Client: The target is a biotin/lipoyl-binding protein from Shewanella, possibly just one domain of it: MAEQVEVKIPGSVWKVLVEVGDKVEAGDVLFILEVMKTEVPHEAPIAGEITKIFIGEGSIVDAQDPAIEIS

The starting nanobody is: QVQLVESGGGSVQAGGSLRLSCAASGSISSFKTLAWFRQAPGKGREGVAVIISRTYYADAVKGRFTISQDNAKNTLYLQMNSLKPEDTAMYYCAATPYRLALGGWTRVEYLEYWGQGTQVTVSS

The predicted pose of the binder on its target:
């Protein structure tokens, strides 16, 4: 079952810490936003494989934007 | 700013053992990912061992090397047994506060903090 991880809050993507094909466990950090000088990590909600990445480092994003797909 | 300082390198004959240490200036328990990398002359920096949720090792060192941490001493260790000439390299400790995916820990750009390295030379 595929899971689409969404951006939680508006900000800019500081780092992306996975690539398509990576295996992840729940709690692994997938990407980090910078929001008003604060780093906001986004974690995998489930175990699985990264199948899509919709964001890149430096991207400006809004809450609920799709970021990463895990299946 | 966190500083990492490696020690314990040196020259040893094949079959010998060395223990590397990595002292951290900040609390080592604040890092979710702690790793050792190595770089042989003319080659890229490659992952050796990591602590994330548990320990993982590169295939070339499994059964011979052990990574561990001592939070009371604020130190990461690499115990290296049954050393071979191909283990000759500069060894680096590396860390990040973020829990990396297993497929990502060997990507050097994902590690925020690096030591300056300690040389290990294994003679035949």
């Amino acid at each position: 079952m595929a899971e689409q991880v969404e951006v939680k809050i508006p900000g800019s993507v500081w780092k992306v810490l996975v690539e398509v094909g990576d295996k992840v466990e729940a709690g692994d950090v997938l990407f980090i936003l910078e929001v008003m000088k604060t780093e906001v990590p986004h974690e995998a909600p489930i175990a699985g494989e990264i199948t899509k990445i919709f964001i890149g480092e430096g991207s400006i994003v809004d809450a609920q934007d799709p970021a990463i797909e895990i299946s | 700013q966190v500083q990492l300082v490696e020690s314990g390198g040196g020259s040893v004959q094949a079959g010998g053992s060395l223990r590397l240490s990595c002292a951290a200036s900040g609390s080592i328990s604040s890092f979710k990912t702690l790793a050792w990398f190595r770089q042989a002359p003319g080659k890229g920096r490659e992952g050796v061992a990591v602590i994330i949720s548990r320990t993982y090792y590169a295939d070339a060192v499994k059964g011979r090397f052990t990574i561990s941490q001592d939070n009371a001493k604020n130190t990461l260790y690499l115990q290296m047994n049954s050393l071979k000439p191909e283990d000759t390299a500069m060894y680096y400790c590396a860390a990040t506060p973020y829990r990396l995916a297993l497929g990502g820990w060997t990507r050097v750009e994902y590690l925020e903090y690096w030591g300056q390295g300690t040389q290990v030379t294994v003679s035949s």

Where do they meet?

Consultant: On target strands and loops spanning W14 to I32, plus E39 and P41. Numbering is sequential along each chain, with no antibody scheme. The binder uses CDR3: Y98, L100 and Y110 rest on hydrophobic residues, R99 and R107 pair with acidic ones, and E109 and E112 sit near like charges. All structures and effects of sequence changes here come from a prediction model, not from measurement.

Client: Does the binder mutant Y98Q/L100F improve or worsen predicted binding?

Consultant: It worsens it greatly, leaving no reliable pose. Binder Y98 lies against target V29, I32 and P41 and hydrogen-bonds to E39, while L100 rests on target L17. Glutamine lacks the ring and phenylalanine is bulkier than leucine, so either could be responsible.

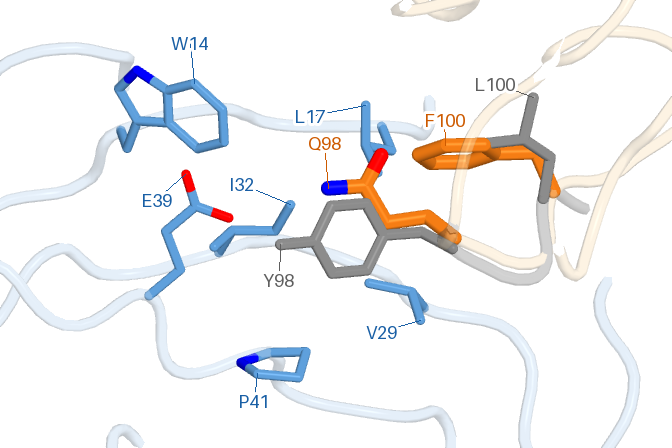
Y98Q/L100F is overlaid on the earlier pose near target L17, V29, I32 and E39, with old side chains gray, new ones orange and target residues blue. Throughout, dashed lines are the polar contacts of just the one model drawn; the text goes by what most predictions agree on, which may be fewer bonds.

Client: Weaker or stronger in the model: the binder with G103S/L111Y/E112D?

Consultant: Stronger, and it becomes the running best. Binder G103 only grazes the target, whereas serine packs against target D22 and hydrogen-bonds to the K23 backbone. Shortening binder E112 to aspartate exchanges an unfavorable neighbor, target E39, for a salt bridge with K15. Position 111 has no stable contact either way. The new polar contacts plausibly help, but no replacement is isolated.

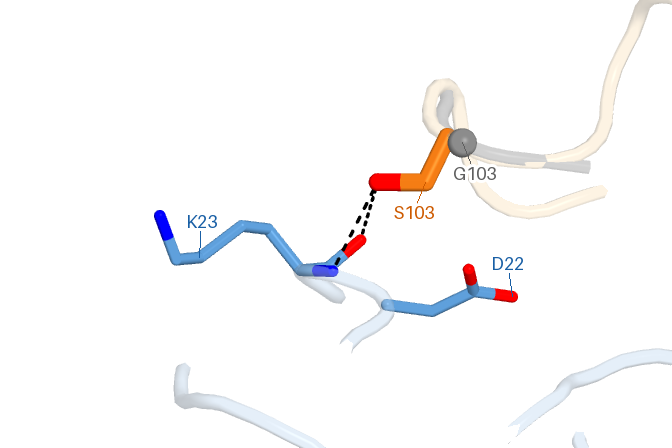
G103S is shown beside target D22 and K23.

Client: Is R99Y/S103N/Y110M likely to hurt the interaction?

Consultant: Yes, it likely hurts badly, and no dependable pose emerges. Binder R99 forms salt bridges with target E25 and D28, which uncharged tyrosine cannot do. Methionine also lacks the hydroxyl of binder Y110, which in the running best hydrogen-bonds to the target's V18 backbone, and asparagine may crowd the serine's place.

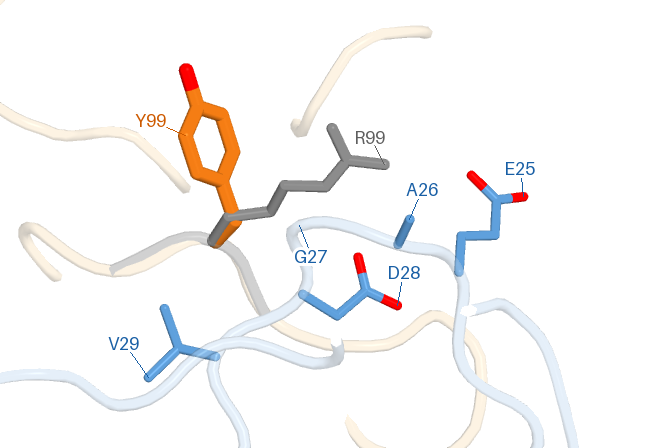
R99Y is overlaid on the earlier pose near target E25, D28 and V29.

Client: Is Y98W/A101V/D112Q a predicted gain or loss for binding?

Consultant: Seemingly a loss. Binder W98 keeps the tyrosine's packing and reaches target L17, but drops the E39 hydrogen bond. Valine at 101 touches target V18, D22 and V24, where alanine touches D28. Q112 rests on target W14, giving up the K15 salt bridge. Binder L100 also loses L17, and S103 trades its earlier contacts for a hydrogen bond to D22. The larger side chains may be displacing useful neighbors.

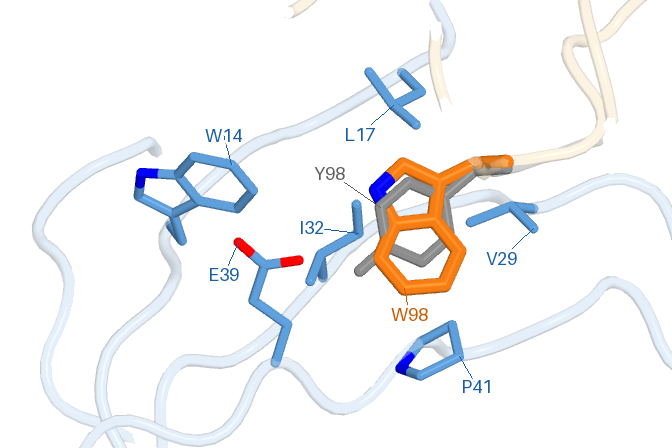
Y98W is shown among target L17, V29, I32, E39 and P41.

Client: True or false: R54G/T55P is predicted to make the binder weaker.

Consultant: False, it comes out stronger and is the new running best, on top of G103S/L111Y/E112D. Both positions are in the binder's CDR2 and have no lasting target contact before or after, so contacts do not explain the gain. Glycine permits unusual backbone angles and proline restricts them, which might favor a useful loop shape.

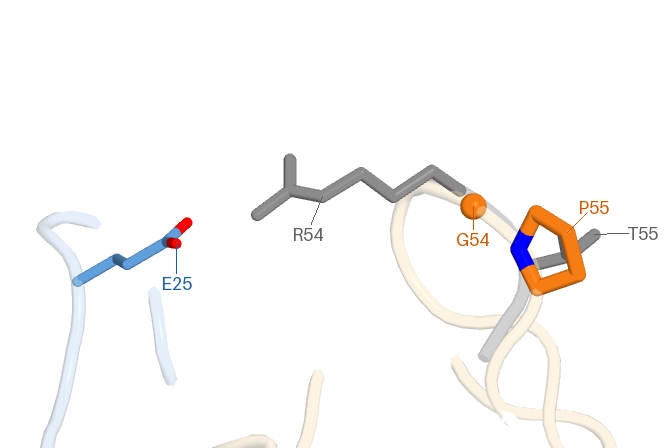
R54G/T55P is shown with target E25.

Client: Is S103H/Y110H expected to be affinity-enhancing or affinity-reducing?

Consultant: Expected to be reducing. Binder H103 keeps the serine's contacts with target D22 and K23. H110 still lies on target L17 but loses the hydrogen bond to the V18 backbone, perhaps because histidine is shorter than tyrosine. That is the visible difference, though H103 could contribute.

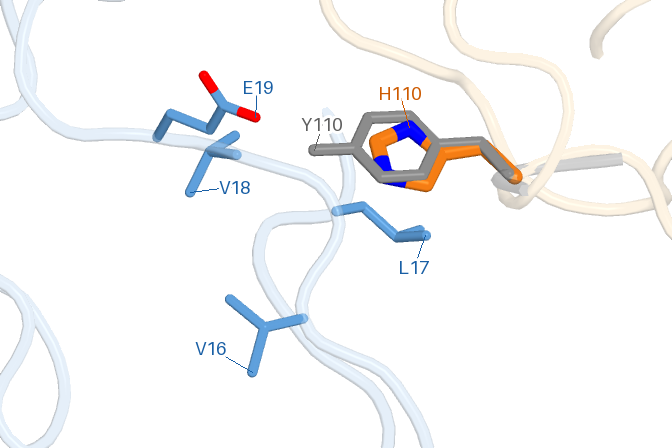
Y110H is shown beside target V16, L17, V18 and E19.

Client: Can you tell me whether Y98R/L100M/S103Y improves or worsens modelled binding?

Consultant: It worsens it sharply, with no trustworthy pose. Arginine puts a charge where binder Y98 covers hydrophobic target V29, I32 and P41. Methionine changes the shape presented to target L17, and tyrosine needs far more room than serine beside D22. Any of these could be costly.

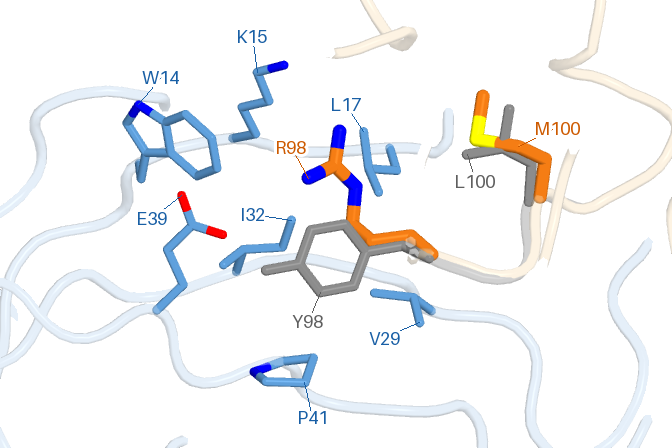
Y98R/L100M is overlaid on the earlier pose near target L17, V29, I32 and E39.

Client: With L100N/Y111T, is predicted binding weaker or stronger?

Consultant: Much weaker. Binder L100 packs against target L17, while asparagine merely brushes L17 and D28. An amide is a poor substitute for leucine's hydrocarbon surface, so lost packing is the natural inference. Position 111 stays clear of the target, though threonine could affect the loop indirectly.

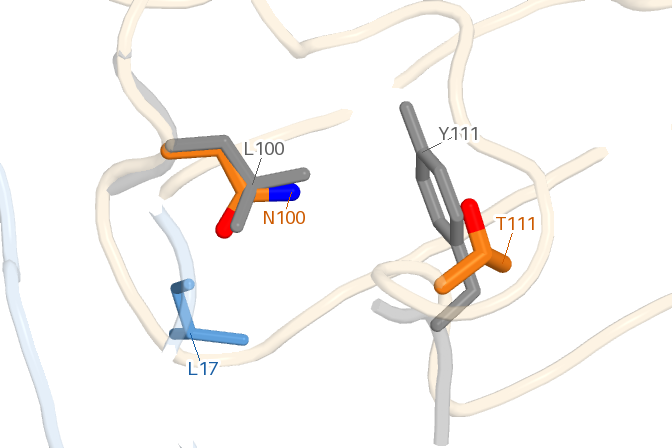
L100N/Y111T is shown with target L17.

Client: Should I expect Y98M/E109A/Y110L to hurt the interaction?

Consultant: Yes, it is predicted to hurt severely, and the pose becomes uncertain. Alanine removes binder E109's charge near target E19, which should be harmless electrostatically. But both tyrosines go too, and neither methionine nor leucine can supply their rings or their hydrogen bonds to target E39 and V18. Hydrophobicity alone may be insufficient there.

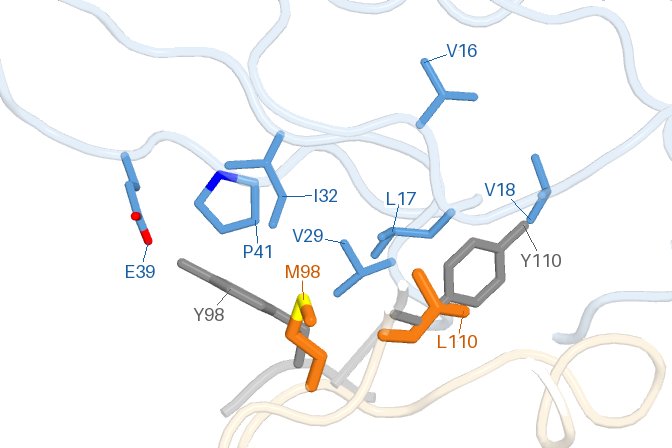
Y98M/Y110L is shown with target L17, V18, V29, I32 and E39.

Client: In your view, is Y98F/R99L/R107W a gain or a loss?

Consultant: Seemingly a large loss, with no convincing predicted pose. Binder R99 pairs with target E25 and D28, and R107 with E19 and D22, so this mutant strips the positive partners from both acidic patches. Phenylalanine keeps the ring at 98 without the hydroxyl, but its own effect cannot be separated from theirs.

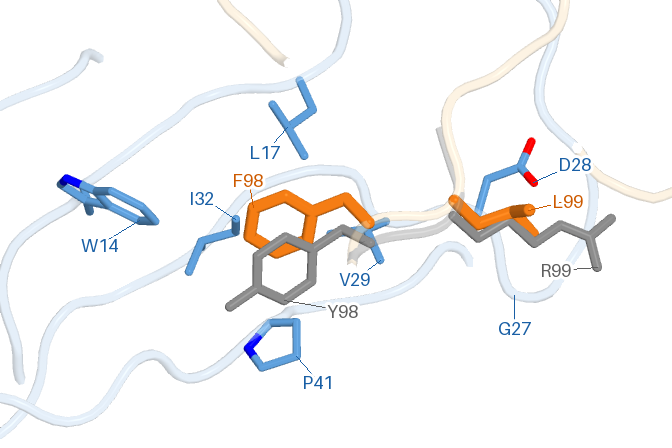
Y98F/R99L is overlaid on the earlier pose near target D28, V29, I32 and P41.

Client: True or false: L100Q/E109K/Y110W weakens modelled binding.

Consultant: True, it becomes far weaker. Binder Q100 leaves target L17 and only skims D28, echoing the lost packing with asparagine. K109 is now opposite in charge to target E19 but hardly reaches it. W110 packs against target L17 and V18 without the tyrosine's backbone hydrogen bond. Removing the charge conflict evidently fails to offset the rest.

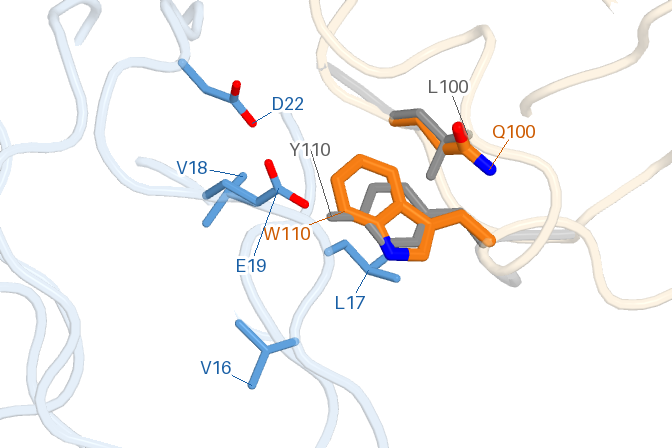
L100Q/Y110W is shown with target L17, V18, E19 and D22.

Client: Is Y98K/R99T/L100K expected to enhance or reduce affinity?

Consultant: Expected to reduce it greatly, and the model cannot place the binder with confidence. Lysines might seem suited to an acidic target, but these replace binder residues facing hydrophobic target L17, V29 and I32. Meanwhile threonine removes the charge that does face E25 and D28. Placement of charge probably matters more than the total.

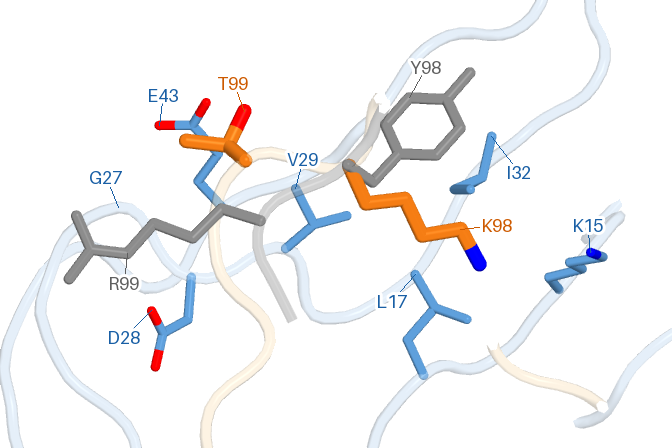
Y98K/R99T is overlaid on the earlier pose near target L17, D28, V29 and I32.

Client: Does L100I/A101L/Y110Q improve or worsen the predicted interaction?

Consultant: It worsens it considerably, and no clear pose remains. Isoleucine is hydrophobic but branches closer to the backbone than binder L100. Leucine adds bulk where A101 sits against target D28, and glutamine removes the ring lying on target L17. The conservative-looking L100I cannot be judged in this company.

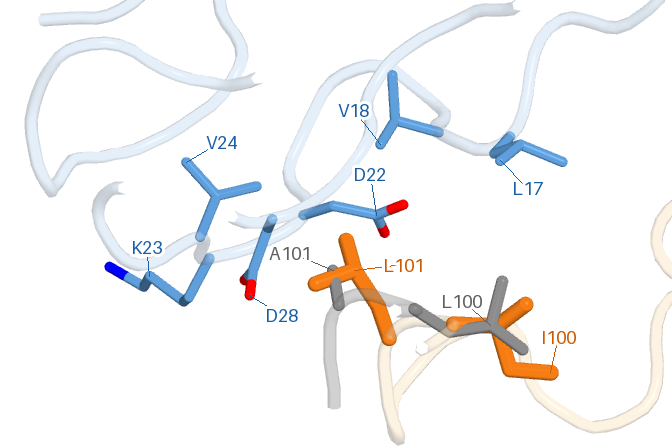
L100I/A101L is shown with target L17, V18, D22, V24 and D28.

Client: Weaker or stronger, as predicted: R107Q/E109Y/Y110W?

Consultant: Far weaker, without a reliable pose. Glutamine can form hydrogen bonds but cannot replace binder R107's salt bridges to target E19 and D22. Tyrosine at 109 removes a like charge, yet it and the tryptophan add adjacent bulk that the loop may not accommodate.

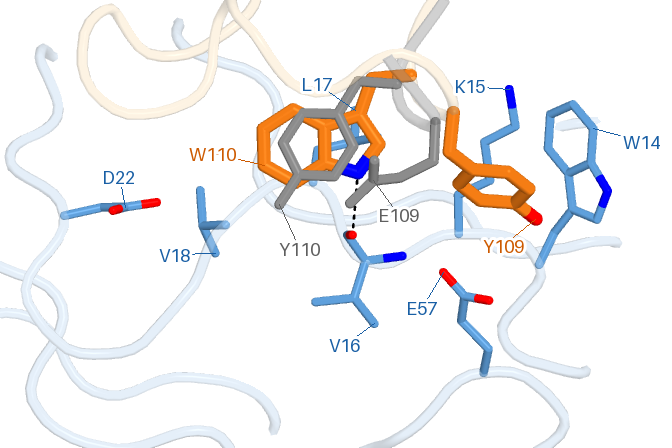
E109Y/Y110W is shown with target K15, V16, L17, V18 and D22.

Client: Is R99F/L100F/S103L likely to harm binding?

Consultant: Yes, likely a great deal, and the predicted placement is unreliable. Binder F99 has no charge for target E25 and D28, L103 offers no polar side chain beside D22 and K23, and F100 enlarges the residue against L17. Extra hydrophobic surface seems poorly matched to the site's acidic parts.

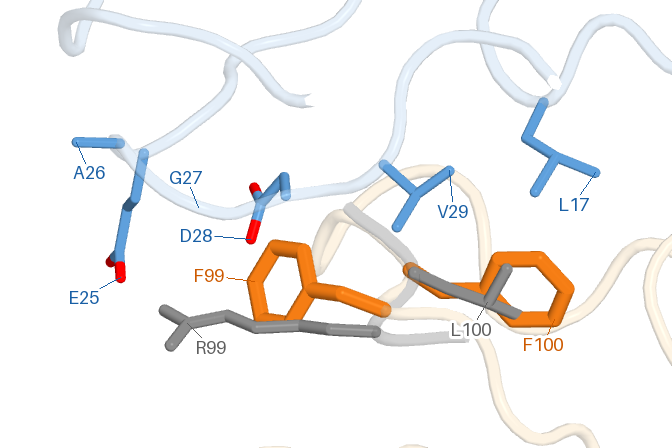
R99F/L100F is overlaid on the earlier pose near target L17, E25, D28 and V29.

Client: Does R107N/Y110W look like a gain or a loss in the model?

Consultant: A large loss. Binder N107 scarcely reaches target E19, and both salt bridges disappear. W110 again lies on target L17 and V18 without the hydrogen bond. Binder A101 and S103 also lose their packing on target D28 and D22, and E109 is no longer close to E19. This suggests a wider loosening of the loop, which either replacement could cause.

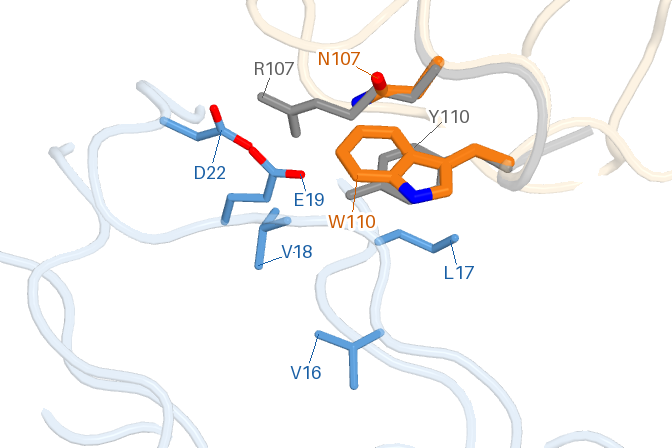
R107N/Y110W is shown with target L17, V18, E19 and D22.

Client: True or false: R99M/S103W makes for a weaker predicted binder.

Consultant: True, much weaker, with no settled pose. Methionine has much of binder R99's length but none of its charge for target E25 and D28. Tryptophan may also be too large beside target D22. Every mutant lacking R99 fares badly, although each carries other replacements.

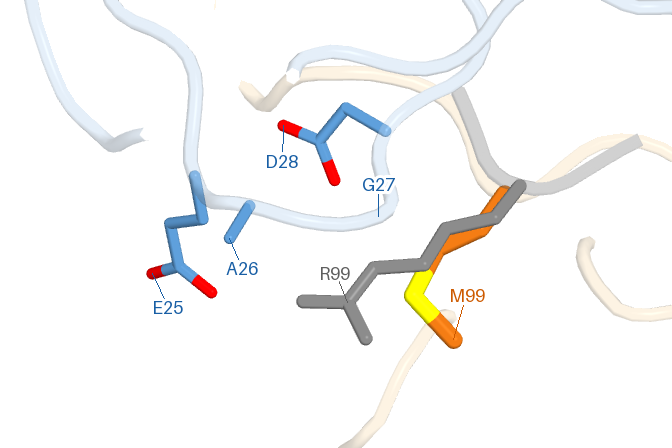
R99M is overlaid on the earlier pose near target E25, A26, G27 and D28.

Client: Is L100F/A101Y/Y110L expected to raise or lower affinity?

Consultant: Expected to lower it steeply, again without a dependable pose. Two rings replace binder L100 and the small A101, plausibly crowding the space by target L17 and D28. Leucine at 110 also has no hydroxyl to offer the target's V18 backbone.

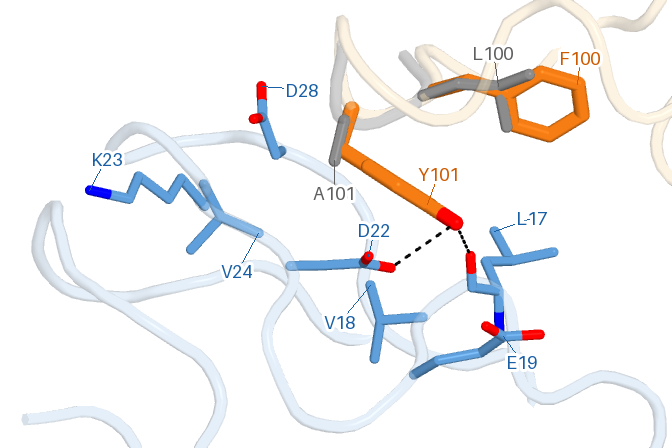
L100F/A101Y is shown with target L17, V18, D22, V24 and D28.

Client: Which design is best overall?

Consultant: The one carrying R54G/T55P/G103S/L111Y/E112D. It is predicted to bind far better than the start, with a confidently modelled interface: QVQLVESGGGSVQAGGSLRLSCAASGSISSFKTLAWFRQAPGKGREGVAVIISGPYYADAVKGRFTISQDNAKNTLYLQMNSLKPEDTAMYYCAATPYRLALSGWTRVEYYDYWGQGTQVTVSS

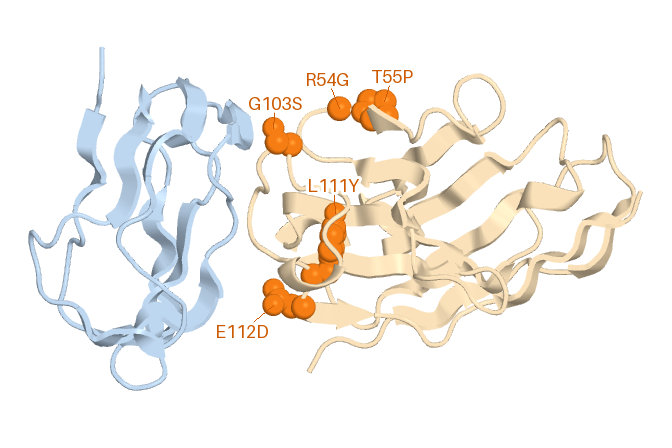
The whole final complex shows the target in pale blue and the binder in pale orange, with side chains that differ from the start as orange spheres.

Client: What does this target want from a binder?

Consultant: The predictions favor a CDR3 that covers the hydrophobic patch and pairs with the surrounding charges. For the patch, that means binder Y98 on target V29, I32 and P41, L100 on L17, and Y110 also on L17. The tyrosines add hydrogen bonds to target E39 and the V18 backbone. For the charges, it means binder R99 against target E25 and D28, with its backbone bonded to that of V29, R107 against E19 and D22, and D112 against K15.

They also favor small residues nearby, alanine at binder 101 and serine at 103, plus the G54/P55 pair in CDR2, whose benefit is unexplained. They disfavor uncharged replacements for the arginines, polar residues at 100, bulk at 101 or 103, and loss of either tyrosine. Binder E109 remains near target E19, and no mutant isolates the effect of relieving that conflict. Since every mutant combines replacements, these preferences are inferences from the overall pattern.